Rebuilding the contact surface of a minibinder for a deazaflavin-dependent oxidoreductase

The target is a nitroreductase family deazaflavin-dependent oxidoreductase from the Terrabacteria group, possibly one domain of the full protein.

Target sequence: MGLGSKLRIGWLYTINHSLNRLTGRWARQGSEHFSIVRTVGRKSGKTFETPIIVRPIEGGFVCELTYGPEVNWYRNLVAANGGEIVHNGVTTKIVGLEPMTTAEGIAAFTPFQRRVLRMLKRTHFVKLIAA

Starting binder, a 92-residue minibinder: MSRRERRRARLIAELASDIFFFLSVLRRTPEENRSPVERDQIVILELMQAAVEADDYSPRTLRALREFLDQFPPEQREVLEELWQLMVEIAQ

The predicted pose of the binder on its target:
């Protein structure tokens, strides 16, 4: 419970002044894992773009899934039997989904990324099948 | 750029990429469903992110981050420690 200290609050306020620009800078600094998934809403019919991190693999991409509101993009992909991934300005058509075991999914990530995923107990992965 | 500057740039890019990945995974959980530990993880990562943005690897900043980091449970501290050590290396 020591995380509410005045130092952390003051530091956070200093940081918030710059936060709205960090995503743009990080994309420019070459995060090769930055992606957007485009899906069609299963109820609205509208197009949604959701930032995600994926790992390129043979035949598509690996993506980690969690339960909750972020699952909406996945459910939209399932309902539409596909969508699009935009990565580094390249749009890839997704034509299917394939479940993965935890071992298969985690293995696609870097050593640091695997430690994060294990620490957060993330076990659900899917392959997004490219056209 | 000198060899030292190229190495520094590489370390900063690695740090930035790792912070971005970690935040992205945490932020998949809606704000209302985040645990206290997850909220604190986001806070310290945002502080590290802002330090990267400000190019601030000063002893003062590293010490403040160290103090915050030390309050995490061991499992969460270990992964965050790796990022802090990258910051220390960049400062050298």
């Amino acid at each position: 419970m020591g995380l509410g200290s005045k130092l952390r609050i003051g530091w956070l306020y200093t940081i918030n002044h710059s936060l709205n620009r960090l995503t743009g800078r990080w994309a420019r600094q070459g995060s090769e894992h930055f992606s957007i998934v485009r899906t069609v809403g299963r109820k609205s019919g509208k197009t949604f773009e959701t930032p995600i991190i994926v790992r390129p693999i043979e035949g598509g991409f690996v993506c980690e899934l969690t339960y909750g509101p972020e699952v909406n993009w996945y459910r939209n992909l399932v309902a539409a039997n596909g969508g699009e991934i935009v990565h580094n300005g390249v749009t890839t058509k997704i034509v299917g989904l394939e479940p993965m075991t935890t071992a298969e999914g985690i293995a696609a990530f870097t050593p640091f990324q695997r430690r994060v995923l294990r620490m957060l107990k993330r076990t659900h992965f899917v392959k997004l099948i490219a056209a | 750029m000198s060899r030292r500057e190229r190495r520094r740039a590489r370390l900063i890019a690695e740090l930035a990429s790792d912070i971005f990945f970690f935040l992205s995974v945490l932020r998949r959980t809606p704000e209302e469903n985040r645990s206290p530990v997850e909220r604190d993880q986001i806070v310290i990562l945002e502080l590290m992110q802002a330090a990267v943005e400000a190019d601030d690897y000063s002893p003062r900043t590293l010490r403040a981050l160290r103090e915050f980091l030390d309050q995490f449970p061991p499992e969460q501290r270990e992964v965050l420690e790796e990022l802090w050590q990258l910051m220390v290396e960049i400062a050298q």

Structures and outcomes alike are computed here: each verdict on binding comes from how the interface scores in a predicted structure, and nothing has been measured in a laboratory.

1. Q: Step 1 trims the binder's Ile19, on helix 1, to alanine and reshapes its Leu83, on helix 4, to isoleucine. How does I19A + L83I compare with the starting design? A: Predicted affinity is essentially unchanged, so the starting design remains the best so far. Residue 19 has no steady contact with the target before or after. Residue 83 rests against the target's Phe112 in both forms, probably because isoleucine is as greasy as leucine and similar in size.

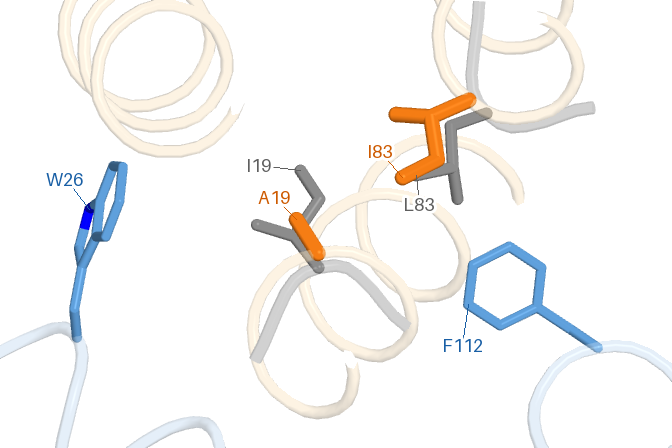
Close-up of I19A + L83I near the target's Trp26 and Phe112, with old side chains in gray, new ones in orange and target residues in blue. These views use one predicted model apiece and draw its polar contacts as dashes; only those that persist from model to model count as bonds in the text.

2. Q: What if the binder's Phe21, on helix 1, becomes glutamate while Glu75, on helix 4, becomes arginine (F21E + E75R)? A: This is a far poorer predicted binder, and neither change is kept. Phe21 had been nestled among the target's Ile53, Phe109, Gln113, Val116 and Leu117, and Glu75 had lain against Met119. The model no longer settles on a reliable interface, so there are no new contacts to read. A negative charge is likely a poor guest among such greasy neighbors, though the pair leaves the two effects unseparated.

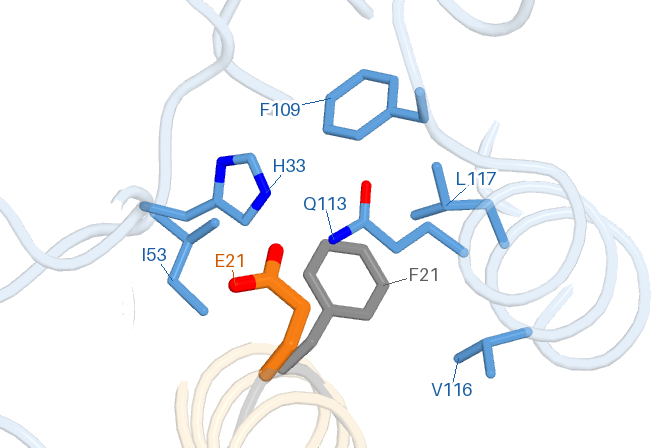
Close-up of F21E, laid onto the earlier design's pose, with the target's His33, Ile53, Phe109, Gln113, Val116 and Leu117.

3. Q: Step 3 alters two neighbors on helix 1, with asparagine for the binder's Phe21 and methionine for its Phe22. Where does F21N + F22M rank? A: It ranks far lower in the prediction, and the starting design stands. Phe22 had sat against the target's Val116 and Met119, next to the cluster around Phe21. Again no dependable interface emerges. Asparagine is polar and smaller than phenylalanine, which probably suits that cluster badly, but the share owed to methionine is unknown.

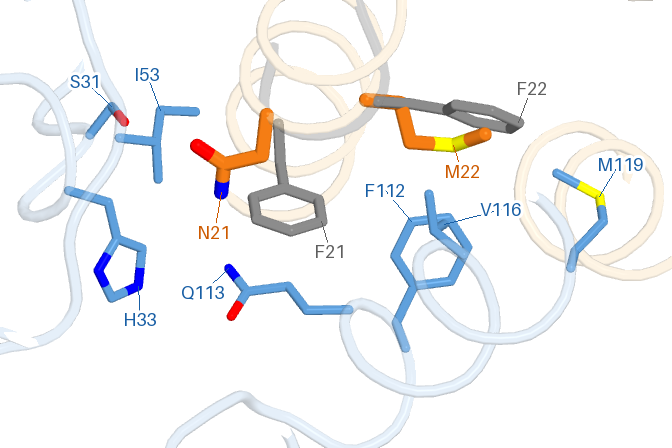
Close-up of F21N + F22M, laid onto the earlier design's pose, with target residues including Ile53, Phe112, Gln113, Val116 and Met119.

4. Q: Can the binder's Phe20, on helix 1, shrink to valine (F20V)? A: The change makes next to no difference to predicted affinity, and it is not carried forward. Phe20 touched the target's Phe34, whereas Val20 makes no steady contact, presumably because it is too short. That lone contact seems to contribute little in this design.

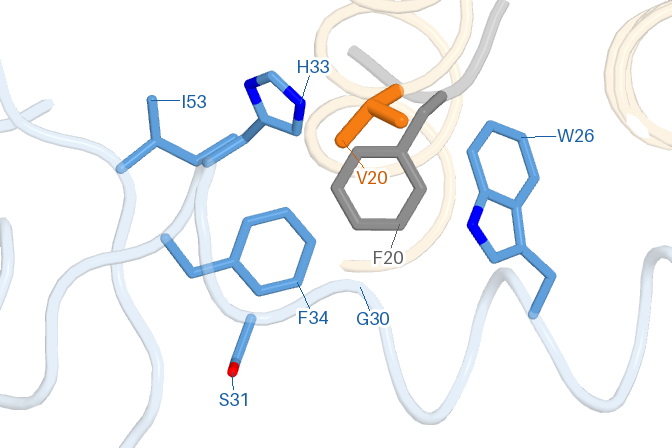
Close-up of F20V with the target's Trp26, Gly30, Ser31, His33, Phe34 and Ile53.

5. Q: Step 5 puts aspartate at the binder's position 22, on helix 1, and glutamine at position 51, on helix 2. What does F22D + A51Q do? A: Predicted affinity decreases, and the starting design is retained. Asp22 keeps the target's Val116 but loses Met119, while residue 51 only grazes the target in either form. New contacts from the binder's Val25, Ala50 and Leu65 do not make up the difference. A charged side chain probably gains little from these greasy partners, although the drop belongs to the pair.

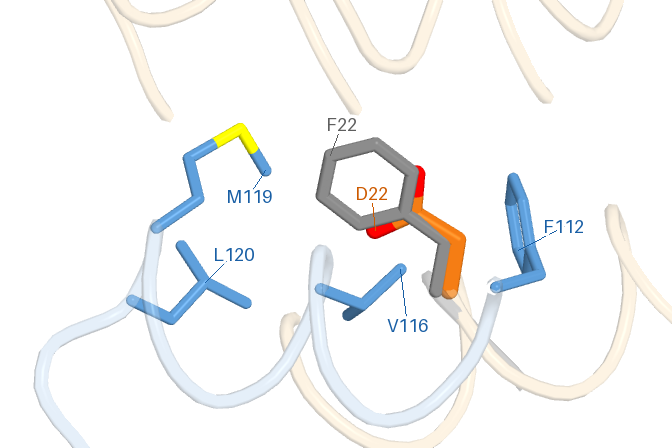
Close-up of F22D with the target's Phe112, Val116, Met119 and Leu120.

6. Q: What follows from enlarging one helix 1 residue of the binder and trimming another, A16F + S24A? A: The design comes out level with the best so far in the prediction, so nothing is adopted. Phe16 keeps Ala16's contact with the target's Trp26 and adds Leu22 and Phe34. Ala24 gives up the contact Ser24 had with Ile53. The gain and the loss may roughly cancel, but the pair cannot show that.

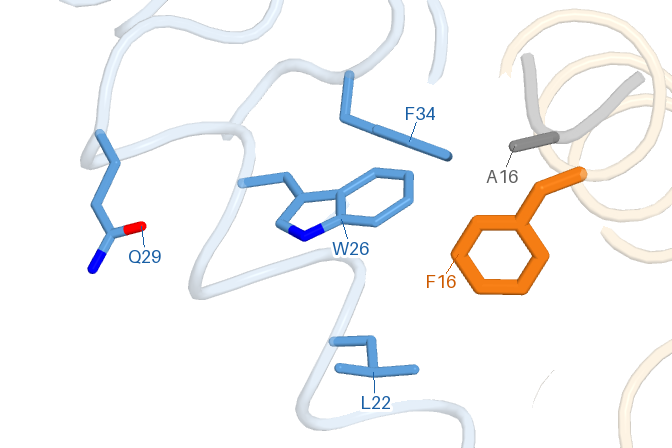
Close-up of A16F with the target's Leu22, Trp26, Gln29 and Phe34.

7. Q: Step 7 swaps the binder's Arg28, on helix 1, for lysine and its Thr61, on helix 3, for phenylalanine. How does R28K + T61F fare? A: It comes out behind in the prediction and is set aside. Arg28 had brushed the target's Ile52, Ile53, Glu64 and Thr66; Lys28 rests on Thr66 alone. Phe61 loses a faint touch on Trp11, the pose shifts, and the binder's Gln76 leaves Met119. Lysine keeps the positive charge, so lost charge is not the reason, and the contacts do not say which change matters.

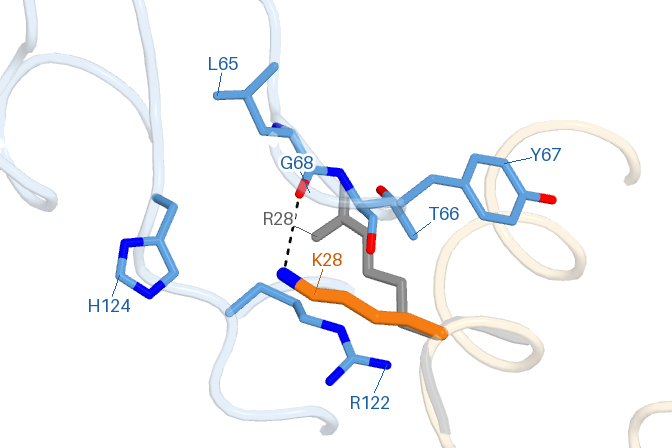
Close-up of R28K, with the old binder laid onto the new pose, and the target's Leu65, Thr66, Tyr67, Gly68, Arg122 and His124.

8. Q: Helix 1 of the binder now receives leucine in place of Phe21 and methionine in place of Ser24. Where does F21L + S24M land? A: Its predicted affinity is about equal to that of the starting design, which stays in place. Leu21 retains all five of Phe21's target contacts, likely because it is still greasy and fairly bulky. Met24 trades Ile53 for Thr66. As the pose shifts, the binder's Ser17 and Asp18 gain hydrogen bonds to the target's Gln113, while Val25 loses its backbone hydrogen bond to Arg122.

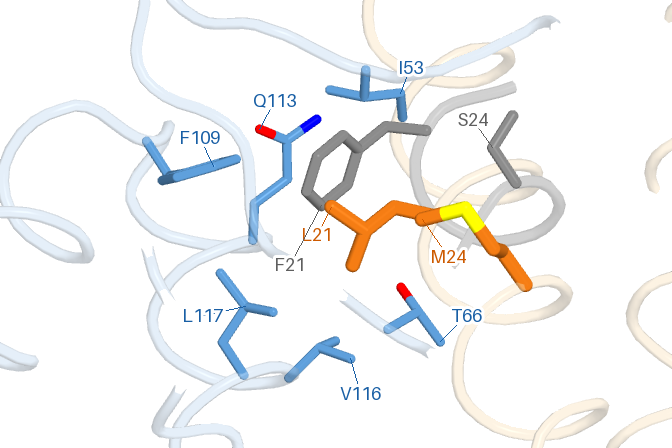
Close-up of F21L + S24M with the target's Ile53, Thr66, Phe109, Gln113, Val116 and Leu117.

9. Q: And methionine at the binder's position 21, with no other change (F21M)? A: This is a poorer predicted binder, so Phe21 stays. Met21 still meets the target's Ile53, Gln113 and Leu117 but loses Phe109 and Val116. The pose shifts, and a new hydrogen bond from the Ser17 side chain to the backbone of His33 does not compensate. Methionine's thin, flexible chain probably fills this site less well than a phenylalanine ring.

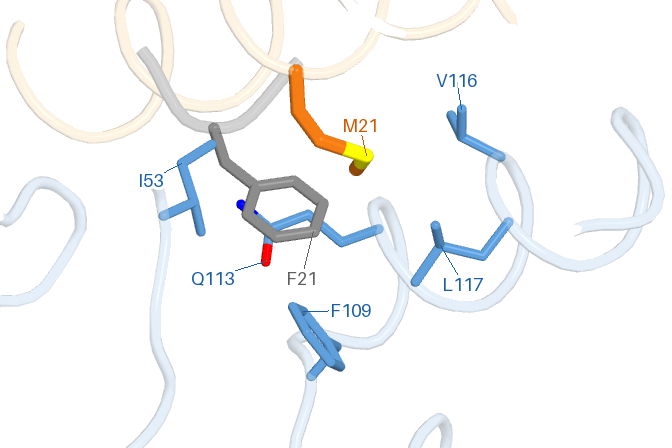
Close-up of F21M with the target's Ile53, Phe109, Gln113, Val116 and Leu117.

10. Q: Step 10 places a proline within helix 2 of the binder, in place of Leu47. What does L47P do? A: It is a better predicted binder and becomes the best design so far, so Pro47 is carried forward. Residue 47 keeps the target's Leu12 and exchanges Ile15 for Tyr13, while the binder's Glu38 picks up a contact with Leu120. Proline within a helix is usually a risk, and these modest contact changes do not fully explain the gain.

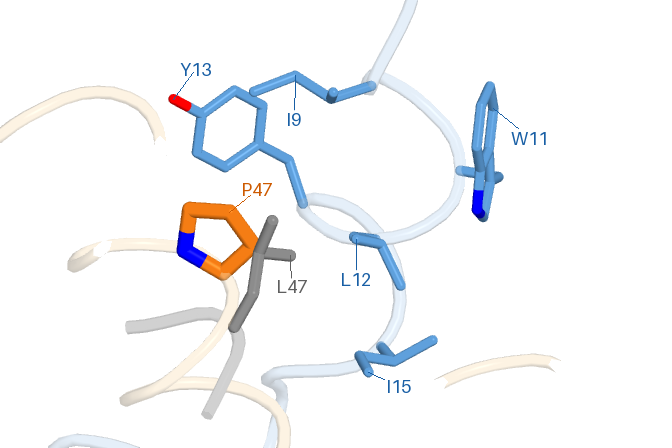
Close-up of L47P with the target's Ile9, Trp11, Leu12, Tyr13 and Ile15.

11. Q: With Pro47 in place, what happens when the binder's Phe20 becomes methionine and Glu78, on helix 4, becomes tryptophan (F20M + E78W)? A: Predicted affinity decreases sharply, and the L47P design is kept. Met20 reaches the target's Trp26, His33 and Phe34 but loses Pro51 and Ile53. Trp78 gains Arg115, the pose shifts, and the binder's Thr29 lets go of Tyr67. A bulky new tryptophan may have forced the shift, but the paired test cannot confirm it.

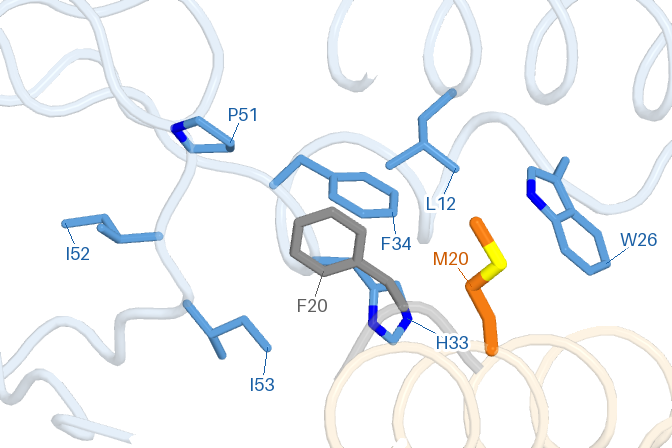
Close-up of F20M with target residues including Trp26, His33, Phe34, Pro51 and Ile53.

12. Q: Step 12 cuts the binder's Phe21 to alanine and turns Phe68, on helix 3, into proline. How does F21A + F68P rank? A: Much lower in the prediction, leaving the L47P design in front. Phe21's five target contacts and Phe68's contact with Ile9 can no longer be read, because the model finds no trustworthy interface. Alanine is probably too small to fill the space of a phenylalanine, yet proline at 68 could also be at fault.

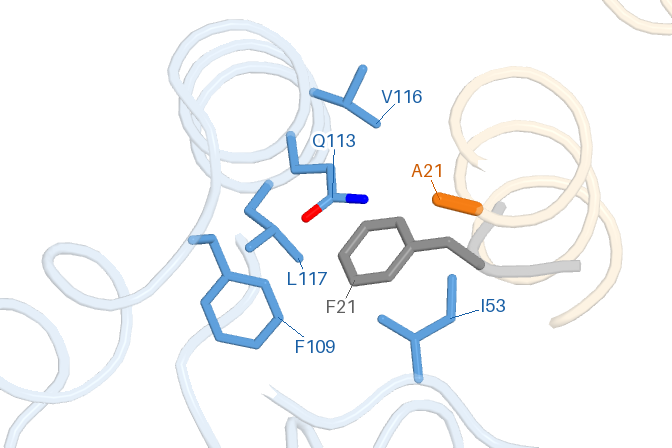
Close-up of F21A from step 12 with the target's Ile53, Phe109, Gln113, Val116 and Leu117.

13. Q: What if alanine at the binder's position 21 is paired instead with arginine at position 41, on helix 2 (F21A + Q41R)? A: The pair is expected to reduce affinity greatly, and it is dropped. Gln41 had only grazed the target's Met119 and Leu120, whereas Phe21 was deeply engaged, and the modelled interface again becomes unreliable. F21A is common to both failed pairs, which points toward the lost ring without proving it.

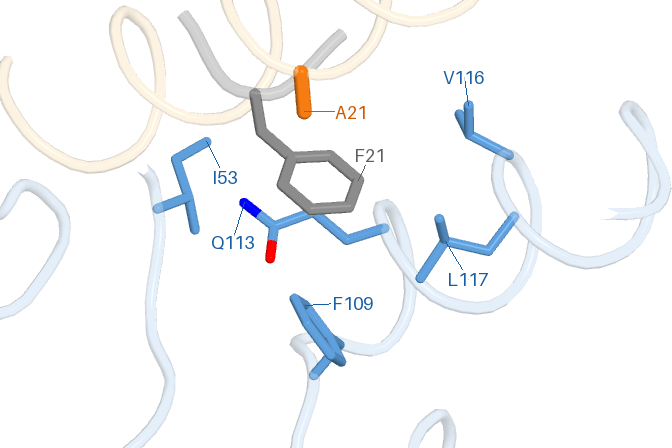
Close-up of F21A from step 13 with the target's Ile53, Phe109, Gln113, Val116 and Leu117.

14. Q: Step 14 makes one change on helix 2 of the binder, lysine for Gln49. Does Q49K move the ranking? A: It ranks lower in the prediction, and Gln49 stays for now. Lys49 presses more firmly on the target's Leu19, and the binder's Glu67 forms a salt bridge with Arg8. Against that, the binder's Phe20, Thr29 and Val79 lose Phe34, Tyr67 and Met119 respectively. Those losses may outweigh the gains, since a lysine's charge earns little from a leucine.

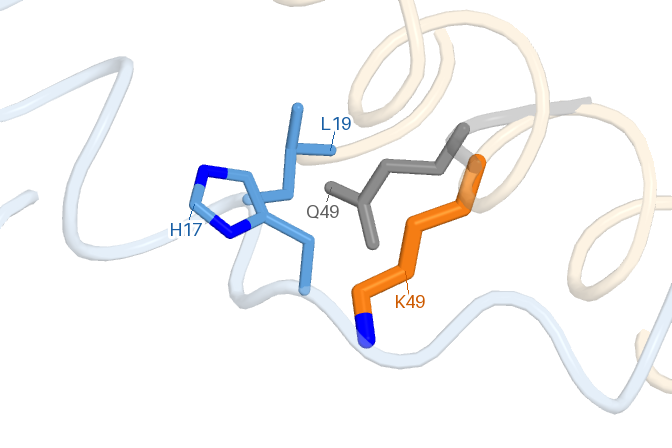
Close-up of Q49K with the target's His17 and Leu19.

15. Q: How do two helix 2 changes in the binder, asparagine for Glu46 and phenylalanine for Gln49, work together as E46N + Q49F? A: Predicted affinity holds steady, and neither change is adopted. Glu46 gives up its hydrogen bond to the target's Tyr13, and Asn46 rests on Ile15 instead. Phe49 gains Leu19, Leu22 and Thr23 as the pose shifts. The added greasy contact possibly offsets the lost hydrogen bond.

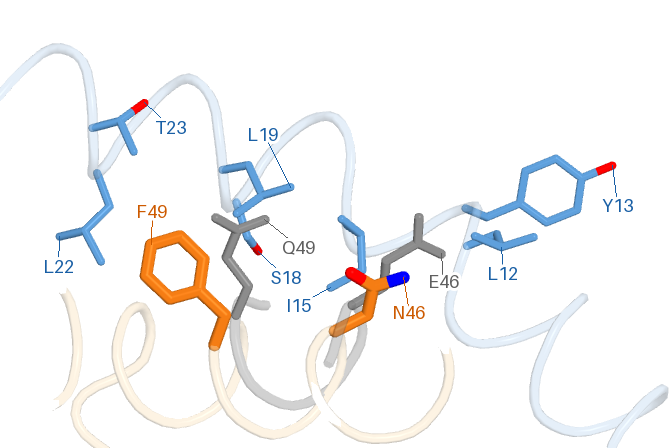
Close-up of E46N + Q49F with target residues including Tyr13, Ile15, Leu19, Leu22 and Thr23.

16. Q: Step 16 gives helix 1 of the binder two larger aromatic residues, tryptophan for Phe21 and phenylalanine for Ser24. What becomes of F21W + S24F? A: The pair is expected to enhance affinity, and both changes join Pro47 in the best design so far. Trp21 keeps the target's Phe109, Gln113, Val116 and Leu117 and adds His33. It leaves Ile53, which Phe24 now covers along with Phe34 and Pro51; Ser24 had no steady contact. The wider greasy surface probably outweighs contacts lost by the binder's Val25 and Thr29, but the two changes are not separated.

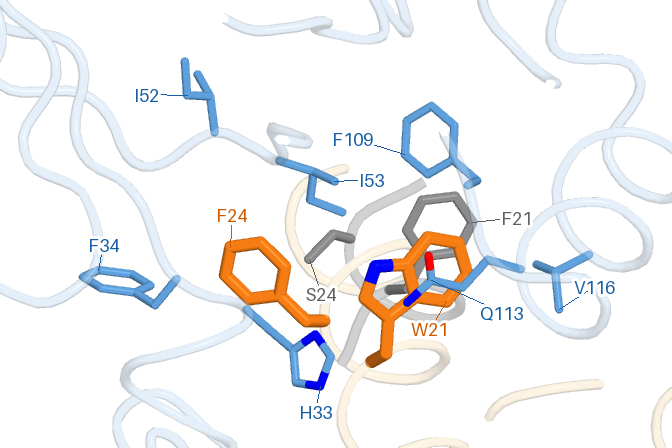
Close-up of F21W + S24F with the target's His33, Phe34, Ile52, Ile53, Phe109, Gln113 and Val116.

17. Q: What does stripping the side chain from the binder's Phe22, on helix 1, do (F22G)? A: Alone, this change yields a far poorer predicted binder, so Phe22 remains. The ring had rested on the target's Phe112, Val116 and Met119; Gly22 just skims Phe112. The pose shifts, and the salt bridge between the binder's Glu38 and Arg122 disappears. Glycine has no side chain to fill the gap, which is the likeliest reason.

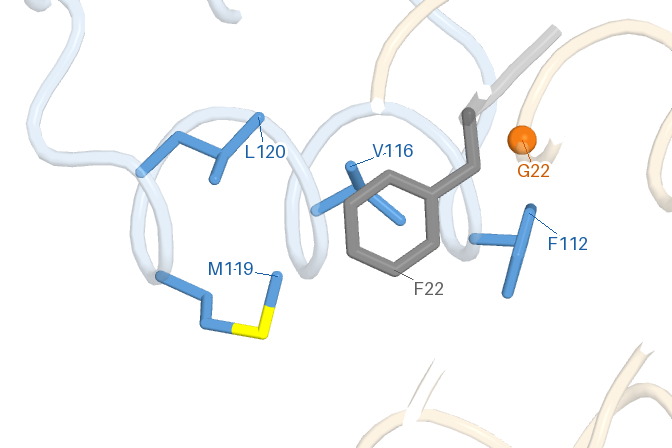
Close-up of F22G with the target's Phe112, Val116, Met119 and Leu120.

18. Q: Step 18 replaces the binder's Arg28, on helix 1, with leucine and again tries lysine for Gln49, on helix 2. Where does R28L + Q49K stand? A: It comes out ahead in the prediction, and both changes are kept. Arg28 gives up a salt bridge with the target's Glu64 and a hydrogen bond to Thr66. Leu28 lies against Pro51 and Ile53, and its backbone hydrogen-bonds to Tyr67. Lys49 has no steady contact, where Gln49 had a hydrogen bond to Arg8. Leucine probably suits the greasy patch better, though the pair is untested apart.

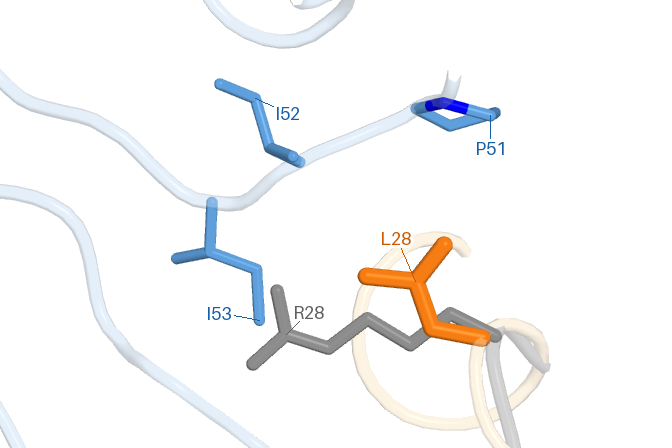
Close-up of R28L, with the old binder laid onto the new pose, and the target's Pro51, Ile52 and Ile53.

The overall best is therefore the step 18 design, carrying L47P, F21W, S24F, R28L and Q49K. It is a far better predicted binder than the starting design.

Final binder: MSRRERRRARLIAELASDIFWFLFVLRLTPEENRSPVERDQIVILEPMKAAVEADDYSPRTLRALREFLDQFPPEQREVLEELWQLMVEIAQ

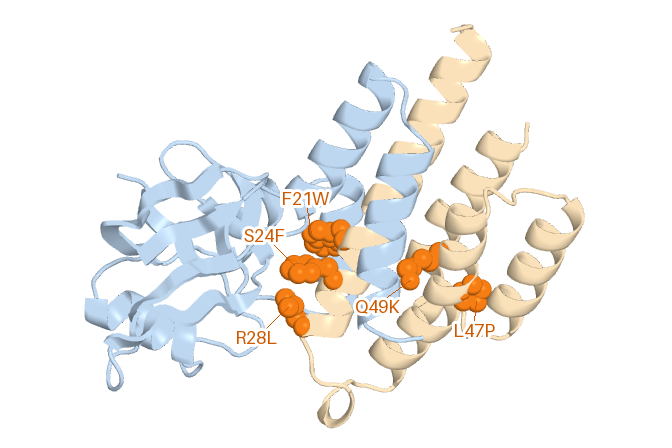
The whole final complex, with the target in pale blue, the binder in pale orange and the side chains that differ from the start as orange spheres.

What does this target want from a binder? The predictions favor a greasy, largely aromatic helix 1. Position 21 calls for a large side chain facing Phe109, Gln113, Val116 and Leu117. Tryptophan did best, though paired with S24F; leucine held level in a pair, methionine alone fell behind, and every pair with glutamate, asparagine or alanine there did far worse. Position 22 needs its phenylalanine against Phe112, Val116 and Met119: glycine alone was very costly, and the pairs with aspartate or methionine also lost ground.

Positions 24 and 28 meet the patch around Pro51, Ile52 and Ile53, where phenylalanine and leucine appear in the best design, each credited only as part of a pair. Position 20 is less clear, since valine alone was tolerated but methionine fell sharply alongside E78W.

On helix 4, Val79 and Leu83 sit against Phe112, and isoleucine at 83 was tolerated in a pair. At the edges, the binder's Glu38 and Glu82 form salt bridges with Arg122 and Arg115. Opposite charges make them sensible to keep, although neither was tested directly.

Helix 2 depends more on context. Proline at 47 helped by itself for reasons the contacts leave open, and lysine at 49 lost ground alone but was part of the final gain. Above all, the predictions advise against putting small, polar or charged side chains at positions 21 and 22.